# Editing a nanobody against ketosteroid isomerase

Target, bacterial ketosteroid isomerase: MFDAQNATNRARQAAIPKGDIETLCAIHLPDARIWHDHDQATRSVEQNLQVLASVVKNIAGRRYEEIRRHATPTGFVQQHVLRGRAPNGAPLEVPACIVCAVAGGRITRLDEYLDSAQLEALRG

Starting nanobody, numbered sequentially rather than by an antibody scheme: DVQLQASGGGSVQAGGSLRLSCVASQNVSTFSSMGWYRQVPGSQRERVALIAYTITEYAGSVEGRFTISRDNAKNSIYLQMNNLKPEDSAVYYCRAINIDSYWGQGTQVTVSS

Modelled complex:
């Protein structure tokens, strides 16, 4: 159980900065729900991949830093800072916390809390 | 056990078209993603097309010329290859992914100038 949760966690951490759609699809249940605090929207895996495609297109040098991870009985919590550069060249630093539920080695639910003020640089 | 059968390869002159098919032994909707890869001798396999849900991706060298599609009723994916070039000559493999990864047998595509 913990080994499967750790493998899923590490796979997601590596896949997001690369925009690795194959891995992201493999580690989510098809009906997984992804929620973000800044718009309070719940998205399907497909909808979230479309958001990720925009992130990959618009943010250079994407990486997760300052990672802290905590196992829970049903999944994990990860705190991190997403770093990169906006299209205008400005540095981006987006502190975030994700709360994931995992079943059978796949994510069933992901809630992401982030500092939405940092996202304003992407709008221009 | 998942089996993938790729077919539709052959020889064609540059500028021609081919359509590859890949039939899965189970419902293709159960895979998280499927795709087409190609390999020339001495090189690693390169992904040329991917389909996941309604999202498609293509290698830059084939974008605008190749189209991946999926037909759930026939448990199949396809690769329509138009305006073929000699550098498209390769063995083409289909791949299906969920937690595990599955590969089909290759089908040879040969494009003569």
């Amino acid at each position: 159980m913990f080994d499967a949760q750790n493998a899923t966690n590490r796979a997601r951490q590596a896949a997001i900065p690369k925009g690795d759609i194959e891995t992201l699809c493999a580690i989510h249940l098809p009906d997984a729900r992804i929620w973000h605090d800044h718009d309070q929207a719940t998205r399907s895996v497909e909808q979230n991949l479309q958001v990720l495609a925009s992130v990959v297109k618009n943010i250079a040098g994407r990486r997760y830093e300052e990672i802290r991870r905590h196992a829970t009985p049903t999944g994990f919590v990860q705190q991190h800072v997403l770093r990169g550069r906006a299209p205008n060249g400005a540095p981006l630093e987006v502190p975030a916390c994700i709360v994931c539920a995992v079943a059978g080695g796949r994510i069933t639910r992901l809630d992401e809390y982030l500092d939405s003020a940092q996202l304003e640089a992407l709008r221009g | 056990d998942v089996q993938l059968q790729a077919s539709g390869g052959g020889s064609v002159q540059a500028g021609g078209s081919l359509r590859l098919s890949c039939v899965a032994s189970q419902n293709v909707s159960t895979f998280s993603s499927m795709g087409w890869y190609r390999q020339v001798p001495g090189s690693q396999r390169e992904r040329v097309a991917l389909i996941a849900y309604t999202i498609t991706e293509y290698a830059g060298s084939v974008e605008g010329r190749f189209t991946i599609s999926r037909d759930n009723a026939k448990n199949s994916i396809y690769l329509q290859m138009n305006n073929l070039k000699p550098e498209d000559s390769a063995v083409y493999y289909c791949r299906a992914i969920n937690i595990d990864s599955y590969w089909g047998q290759g089908t040879q595509v040969t494009v003569s100038s």

All structures and changes in binding described here were predicted by computation, and none was checked by experiment.

## CDR1 and CDR3

The first design carried p.Ser32Arg in the nanobody's CDR1, an edit predicted to be deleterious. Neither it nor the starting nanobody could be placed reliably on the target, so no contacts could explain the result. Serine stayed.

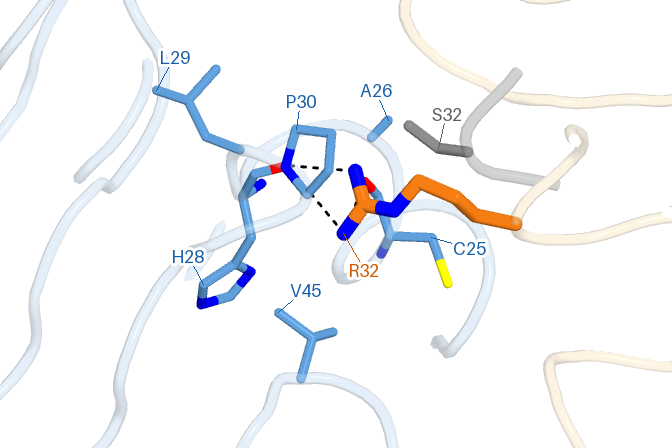
Nanobody edit p.Ser32Arg near target Cys25, His28 and Pro30, with the old side chain in gray, the new one in orange and target residues in blue. In every panel, a dashed line is a polar contact in that particular model; the description keeps to bonds found in a majority of the models.

In CDR3, p.Ser101Asp was predicted to be deleterious as well. The added negative charge left the binding mode just as uncertain, and the starting sequence remained the best design so far.

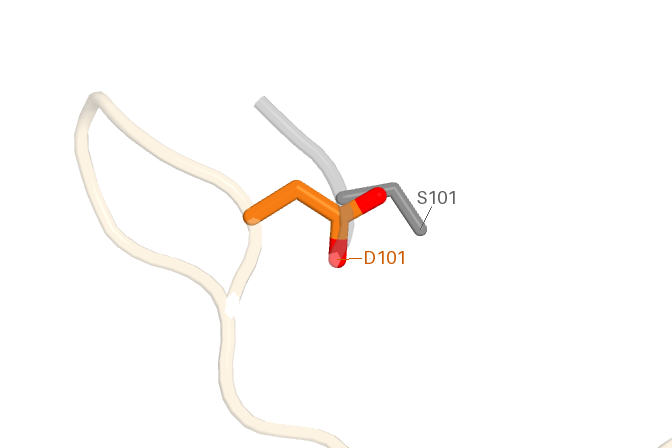
Nanobody edit p.Ser101Asp, with no target residue close enough to be shown.

The CDR1 edit p.Ser33Phe was predicted to be beneficial. The nanobody now adopted a defined pose, with its new ring against Glu22 and Cys25 on a target helix. Phenylalanine can cover a cysteine and the nonpolar stem of a glutamate, which probably supplied an anchor that the small, polar serine could not. This became the best design so far.

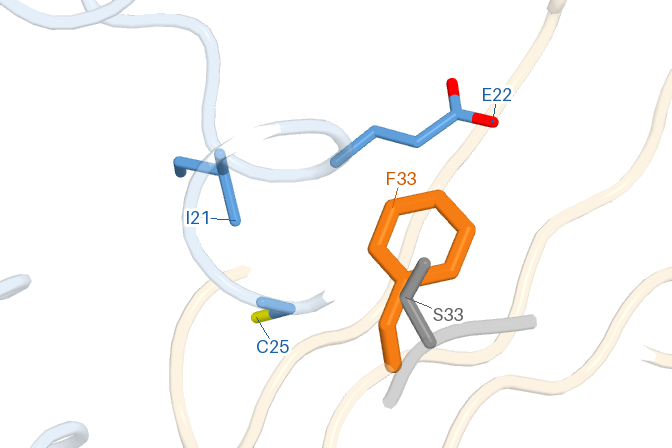
Nanobody edit p.Ser33Phe beside target Ile21, Glu22 and Cys25.

With Phe33 in the nanobody, p.Ser32Arg was tried again, and this time the prediction was beneficial. Serine had rested only against target Cys25. Arginine preserved that contact, reached target Pro30 and hydrogen-bonded to the backbone of target Cys25 and His28, although nanobody Glu57 lost touch with target Ile21. Arginine's long arm and hydrogen-bond donors suit exposed backbone carbonyls, but apparently helped only once its neighbor had settled the pose. The edit was carried forward.

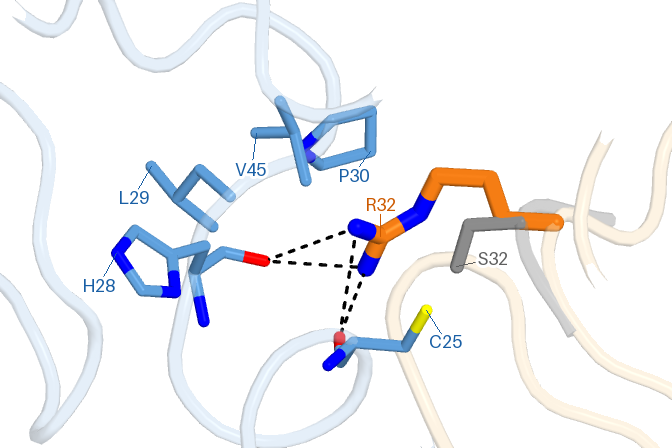
Nanobody edit p.Ser32Arg beside target Cys25, His28, Leu29 and Pro30.

Next came p.Phe33Arg, predicted to be strongly deleterious. The ring's packing against target Glu22 and Cys25 gave way to a complex with no dependable pose. A positive charge might seem a natural partner for the glutamate, but this spot appeared to need a flat, nonpolar face. The nanobody kept Phe33.

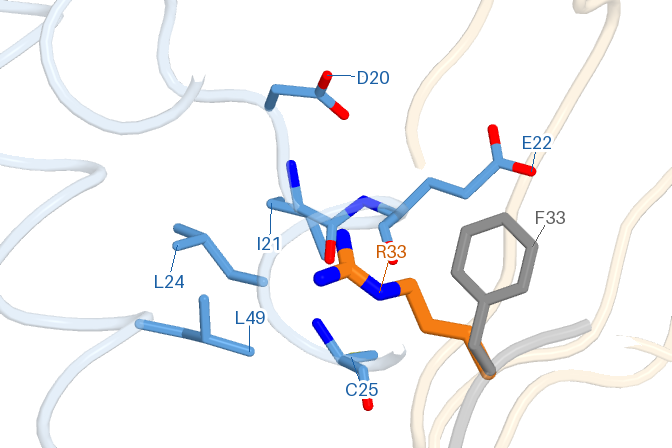
Nanobody edit p.Phe33Arg, laid onto the earlier design's pose, near target Ile21, Glu22 and Cys25.

## Side chains of CDR3 and CDR2

Shortening a CDR3 side chain with p.Ile99Val was predicted to be neutral. Both residues lay against target Pro30 and made a hydrogen bond to target Arg106 through the nanobody's backbone. Such a bond need not depend on the side chain, and valine was evidently long enough to meet the proline. With nothing gained, isoleucine stayed.

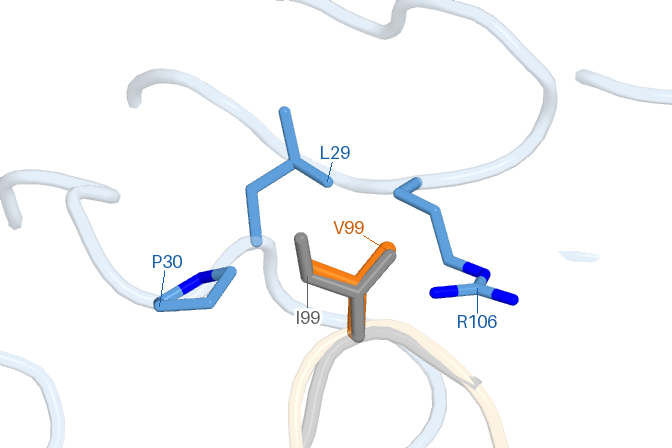
Nanobody edit p.Ile99Val near target Leu29, Pro30 and Arg106.

For p.Ile97Trp, also in CDR3, the prediction was strongly deleterious. Isoleucine had sat against target Ala26, whereas the tryptophan design could not be positioned with confidence. The bulky indole may not have fitted so close to the helix, and it was dropped.

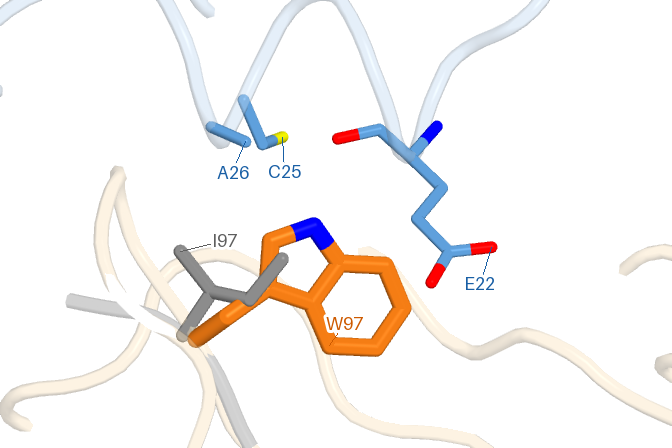
Nanobody edit p.Ile97Trp, laid onto the earlier design's pose, near target Glu22, Cys25 and Ala26.

In CDR2, p.Tyr53His was predicted to be markedly deleterious. Tyrosine had covered Val45, Glu46 and Leu49 on another helical stretch of the target, and with histidine the pose became uncertain. A smaller, more polar ring was probably a poor cover for this largely hydrophobic patch, so the nanobody retained Tyr53.

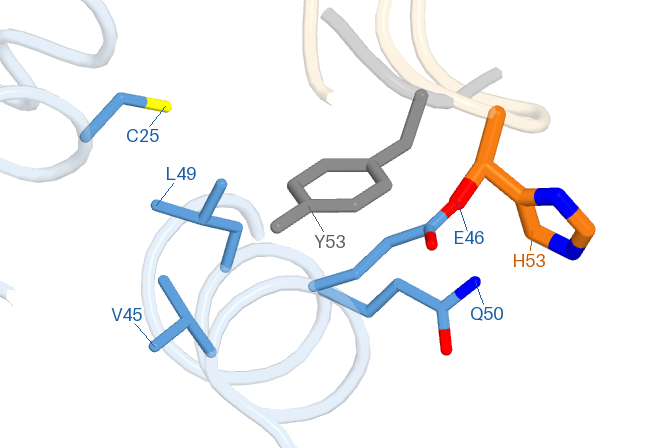
Nanobody edit p.Tyr53His near target Val45, Glu46 and Leu49.

Back in CDR3, p.Ile97Ala was predicted to be deleterious. Alanine made no lasting contact with the target, giving up isoleucine's hold on target Ala26. Nanobody Arg32 and Phe33 also lost their packing on target Cys25, and nanobody Asp100 lost its salt bridge to target Arg106, while nanobody Glu57 regained target Ile21. These scattered changes suggested that isoleucine helped to seat the whole interface, and it stayed.

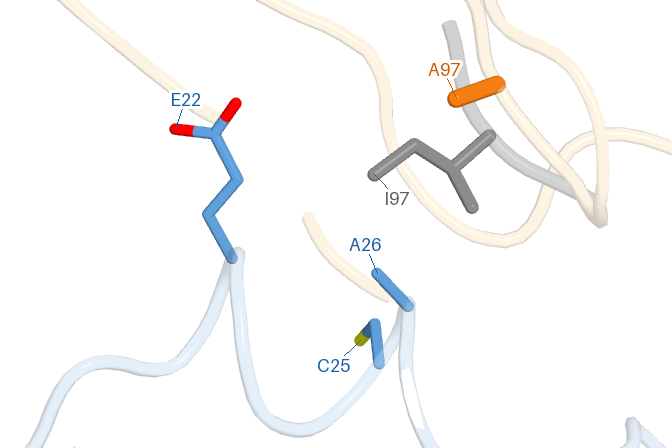
Nanobody edit p.Ile97Ala near target Glu22, Cys25 and Ala26.

The conservative edit p.Arg95Lys, at the base of CDR3, was predicted to be strongly beneficial. Lysine packed against target Glu22 and formed a salt bridge with it, just as arginine had. The new contact lay elsewhere, between the side chain of nanobody Ile99 and target Arg106. The slimmer lysine may have let the loop settle more closely, though the contacts did not fully explain so large a gain. Lys95 joined Arg32 and Phe33 in the best design so far.

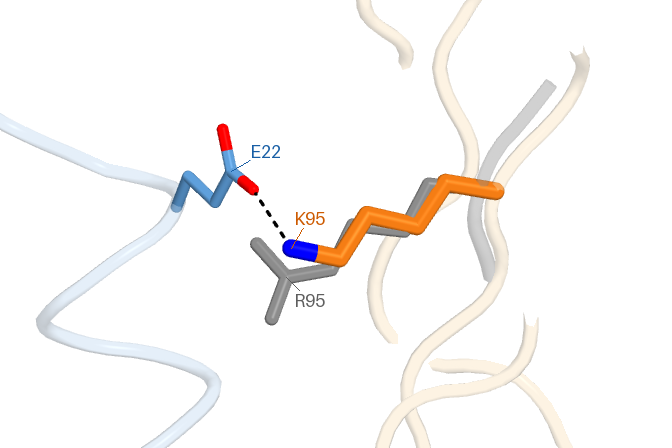
Nanobody edit p.Arg95Lys beside target Glu22.

## Along CDR1

The edit p.Thr30Arg came out neutral in the prediction. Neither threonine nor arginine touched the target consistently, so the added length and charge presumably had no partner. Threonine was left in place.

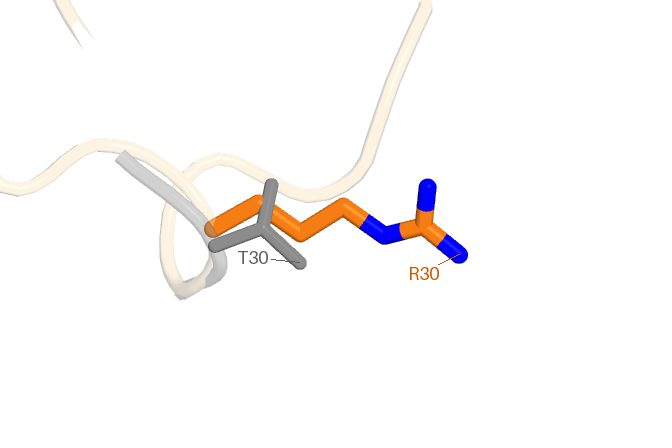
Nanobody edit p.Thr30Arg, with no target residue near enough to be drawn.

A strongly deleterious effect was predicted for p.Phe33Met. Methionine still lay against target Glu22 and Cys25, and the only contact lost was the packing of nanobody Ile99 on target Arg106. Together with the serine and arginine results, this suggested that hydrophobicity alone was insufficient and that the ring's broad, rigid shape mattered. Phenylalanine was retained.

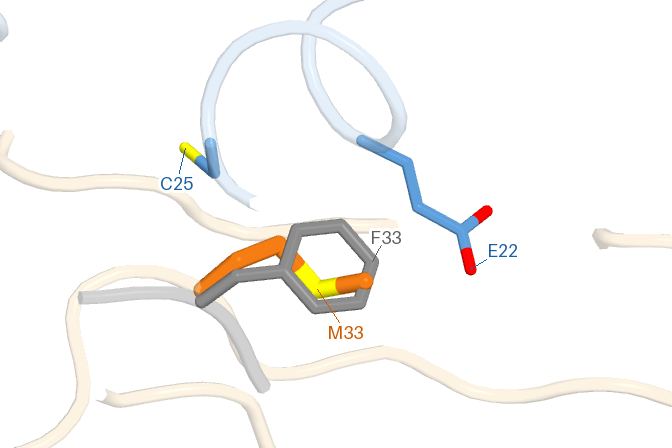
Nanobody edit p.Phe33Met beside target Glu22 and Cys25.

## Loop residues in CDR3 and CDR2

Repeated in the nanobody carrying Lys95, p.Ile99Val was again predicted to be neutral. Valine kept the contact with target Pro30 and the backbone hydrogen bond to target Arg106, but no longer packed against that arginine. This packing therefore seemed to be worth little by itself, which cautions against crediting it for the lysine's gain. The best design so far was unchanged.

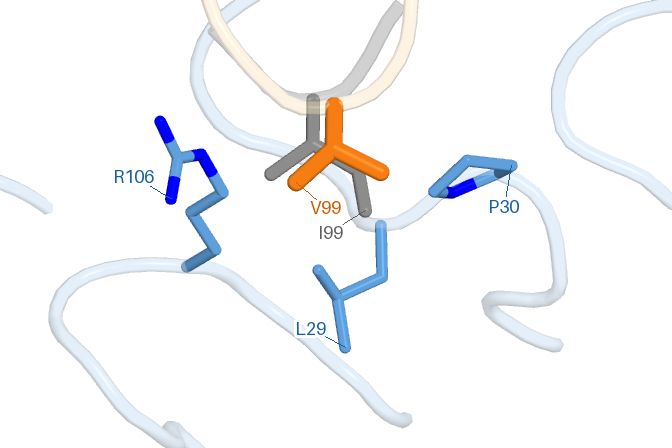
Nanobody edit p.Ile99Val near target Pro30 and Arg106.

The same shortening nearby, p.Ile97Val, was predicted to be highly deleterious. Where isoleucine had met target Ala26, valine left the nanobody without a reliable pose. Larger and smaller replacements had now both fared worse, pointing to a close fit for isoleucine, which stayed. The contacts did not explain why valine cost more than alanine, though the two were tried in different backgrounds.

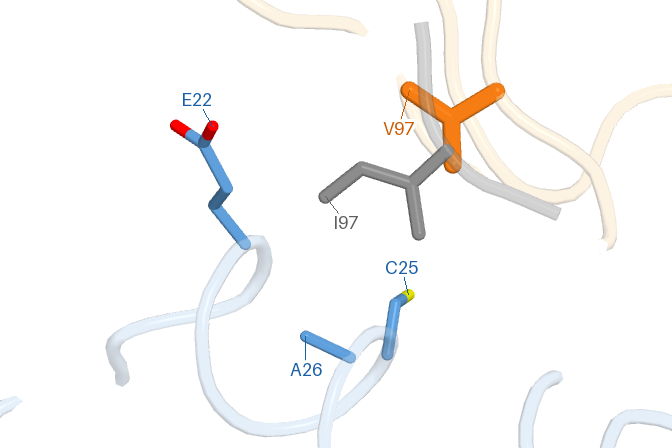
Nanobody edit p.Ile97Val near target Glu22, Cys25 and Ala26.

With p.Tyr53Leu in CDR2, the predicted effect was strongly deleterious. Tyrosine's packing on target Val45, Glu46 and Leu49 was replaced by an uncertain binding mode. Histidine had offered a ring and leucine a hydrophobic surface, but neither matched tyrosine, suggesting that this patch needed its greater reach and breadth. The edit was discarded.

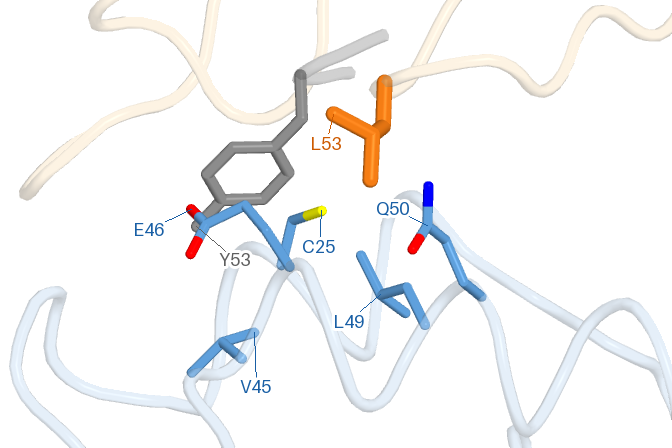
Nanobody edit p.Tyr53Leu near target Val45, Glu46, Leu49 and Gln50.

One position along, p.Thr54Ile was predicted to be deleterious. Both side chains only grazed target Glu46 and Gln50, and nanobody Ile99 lost its packing on target Arg106. A hydrophobic group may have been less at home than threonine beside these polar residues, but the contacts gave no clear cause. Threonine remained.

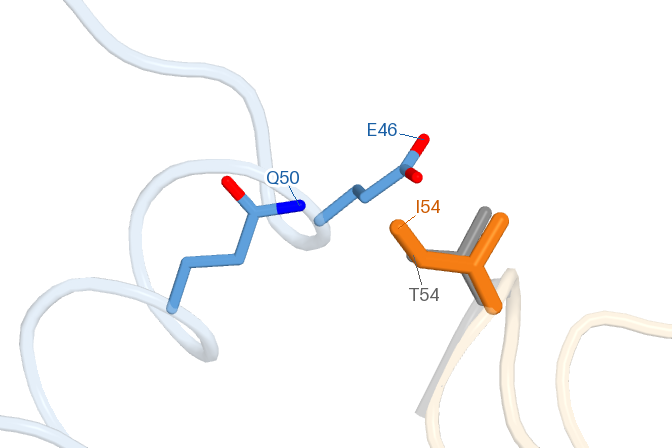
Nanobody edit p.Thr54Ile near target Glu46 and Gln50.

## Position 32 of CDR1

Restoring the original residue with p.Arg32Ser was predicted to be deleterious. Serine still touched target Cys25, but lacked arginine's contact with target Pro30 and its hydrogen bonds to the backbone of target Cys25 and His28. Farther away, nanobody Ile55 lost its packing on target Ile21, as did nanobody Ile99 on target Arg106. Arginine's reach still appeared useful in this pose, so it was kept.

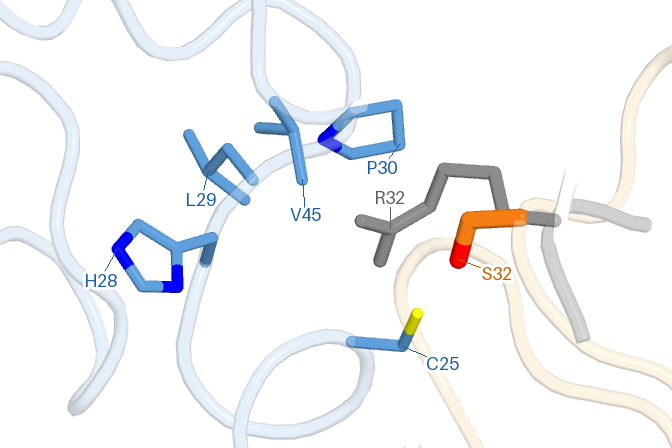
Nanobody edit p.Arg32Ser near target Cys25, His28 and Pro30.

The edit p.Arg32Thr was likewise predicted to be deleterious. Threonine met target Pro30 but neither packed on target Cys25 nor made arginine's hydrogen bonds, and nanobody Ile99 again lost its packing on target Arg106. Like serine, it was probably too short to span the site, and it was not adopted.

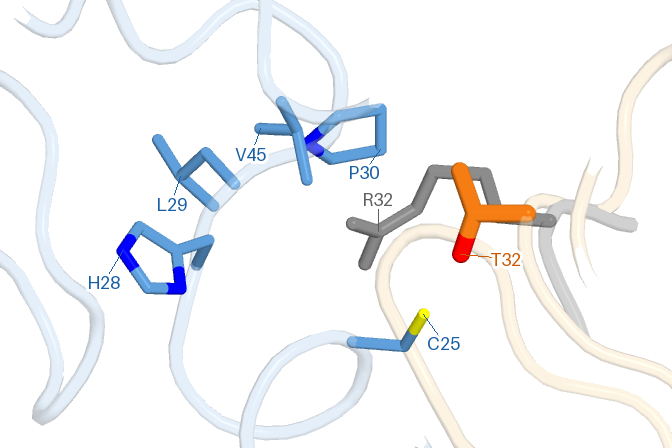
Nanobody edit p.Arg32Thr near target Cys25, His28 and Pro30.

## The whole interface

The best design overall combined p.Ser32Arg, p.Ser33Phe and p.Arg95Lys. It was predicted to be a large improvement on the start, with moderate confidence in the modelled interface.

Its sequence: DVQLQASGGGSVQAGGSLRLSCVASQNVSTFRFMGWYRQVPGSQRERVALIAYTITEYAGSVEGRFTISRDNAKNSIYLQMNNLKPEDSAVYYCKAINIDSYWGQGTQVTVSS

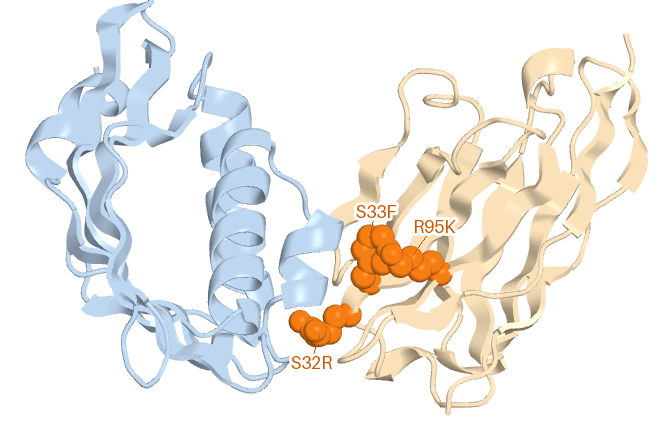
The final complex, with the target in pale blue, the nanobody in pale orange and the side chains that differ from the start as orange spheres.

The predictions favored a binder that gripped the target helix bearing Glu22, Cys25 and Ala26. That meant an aromatic ring at nanobody position 33, isoleucine at 97, and lysine rather than arginine at 95 to pair with target Glu22. The same glutamate accepted a hydrogen bond from nanobody Tyr37 and formed a salt bridge with nanobody Arg47, both framework residues that were never varied. Once the ring was present, a long hydrogen-bond donor, arginine, was favored at nanobody position 32 for the target backbone at Cys25 and His28.

On one flank, target Val45, Glu46 and Leu49 called for a large aromatic side chain, nanobody Tyr53, while the untested nanobody Ile55 and Glu57 covered target Ile21. On the other, either isoleucine or valine served at nanobody position 99 against target Pro30, and nanobody Asp100 paired with target Arg106.

The predictions argued against charged or flexible substitutes for nanobody Phe33, smaller residues at 53, a change of size at 97, short side chains at 32 in the settled pose, and isoleucine at 54. Positive charge added at position 30, which had no steady contact with the target, brought no predicted gain.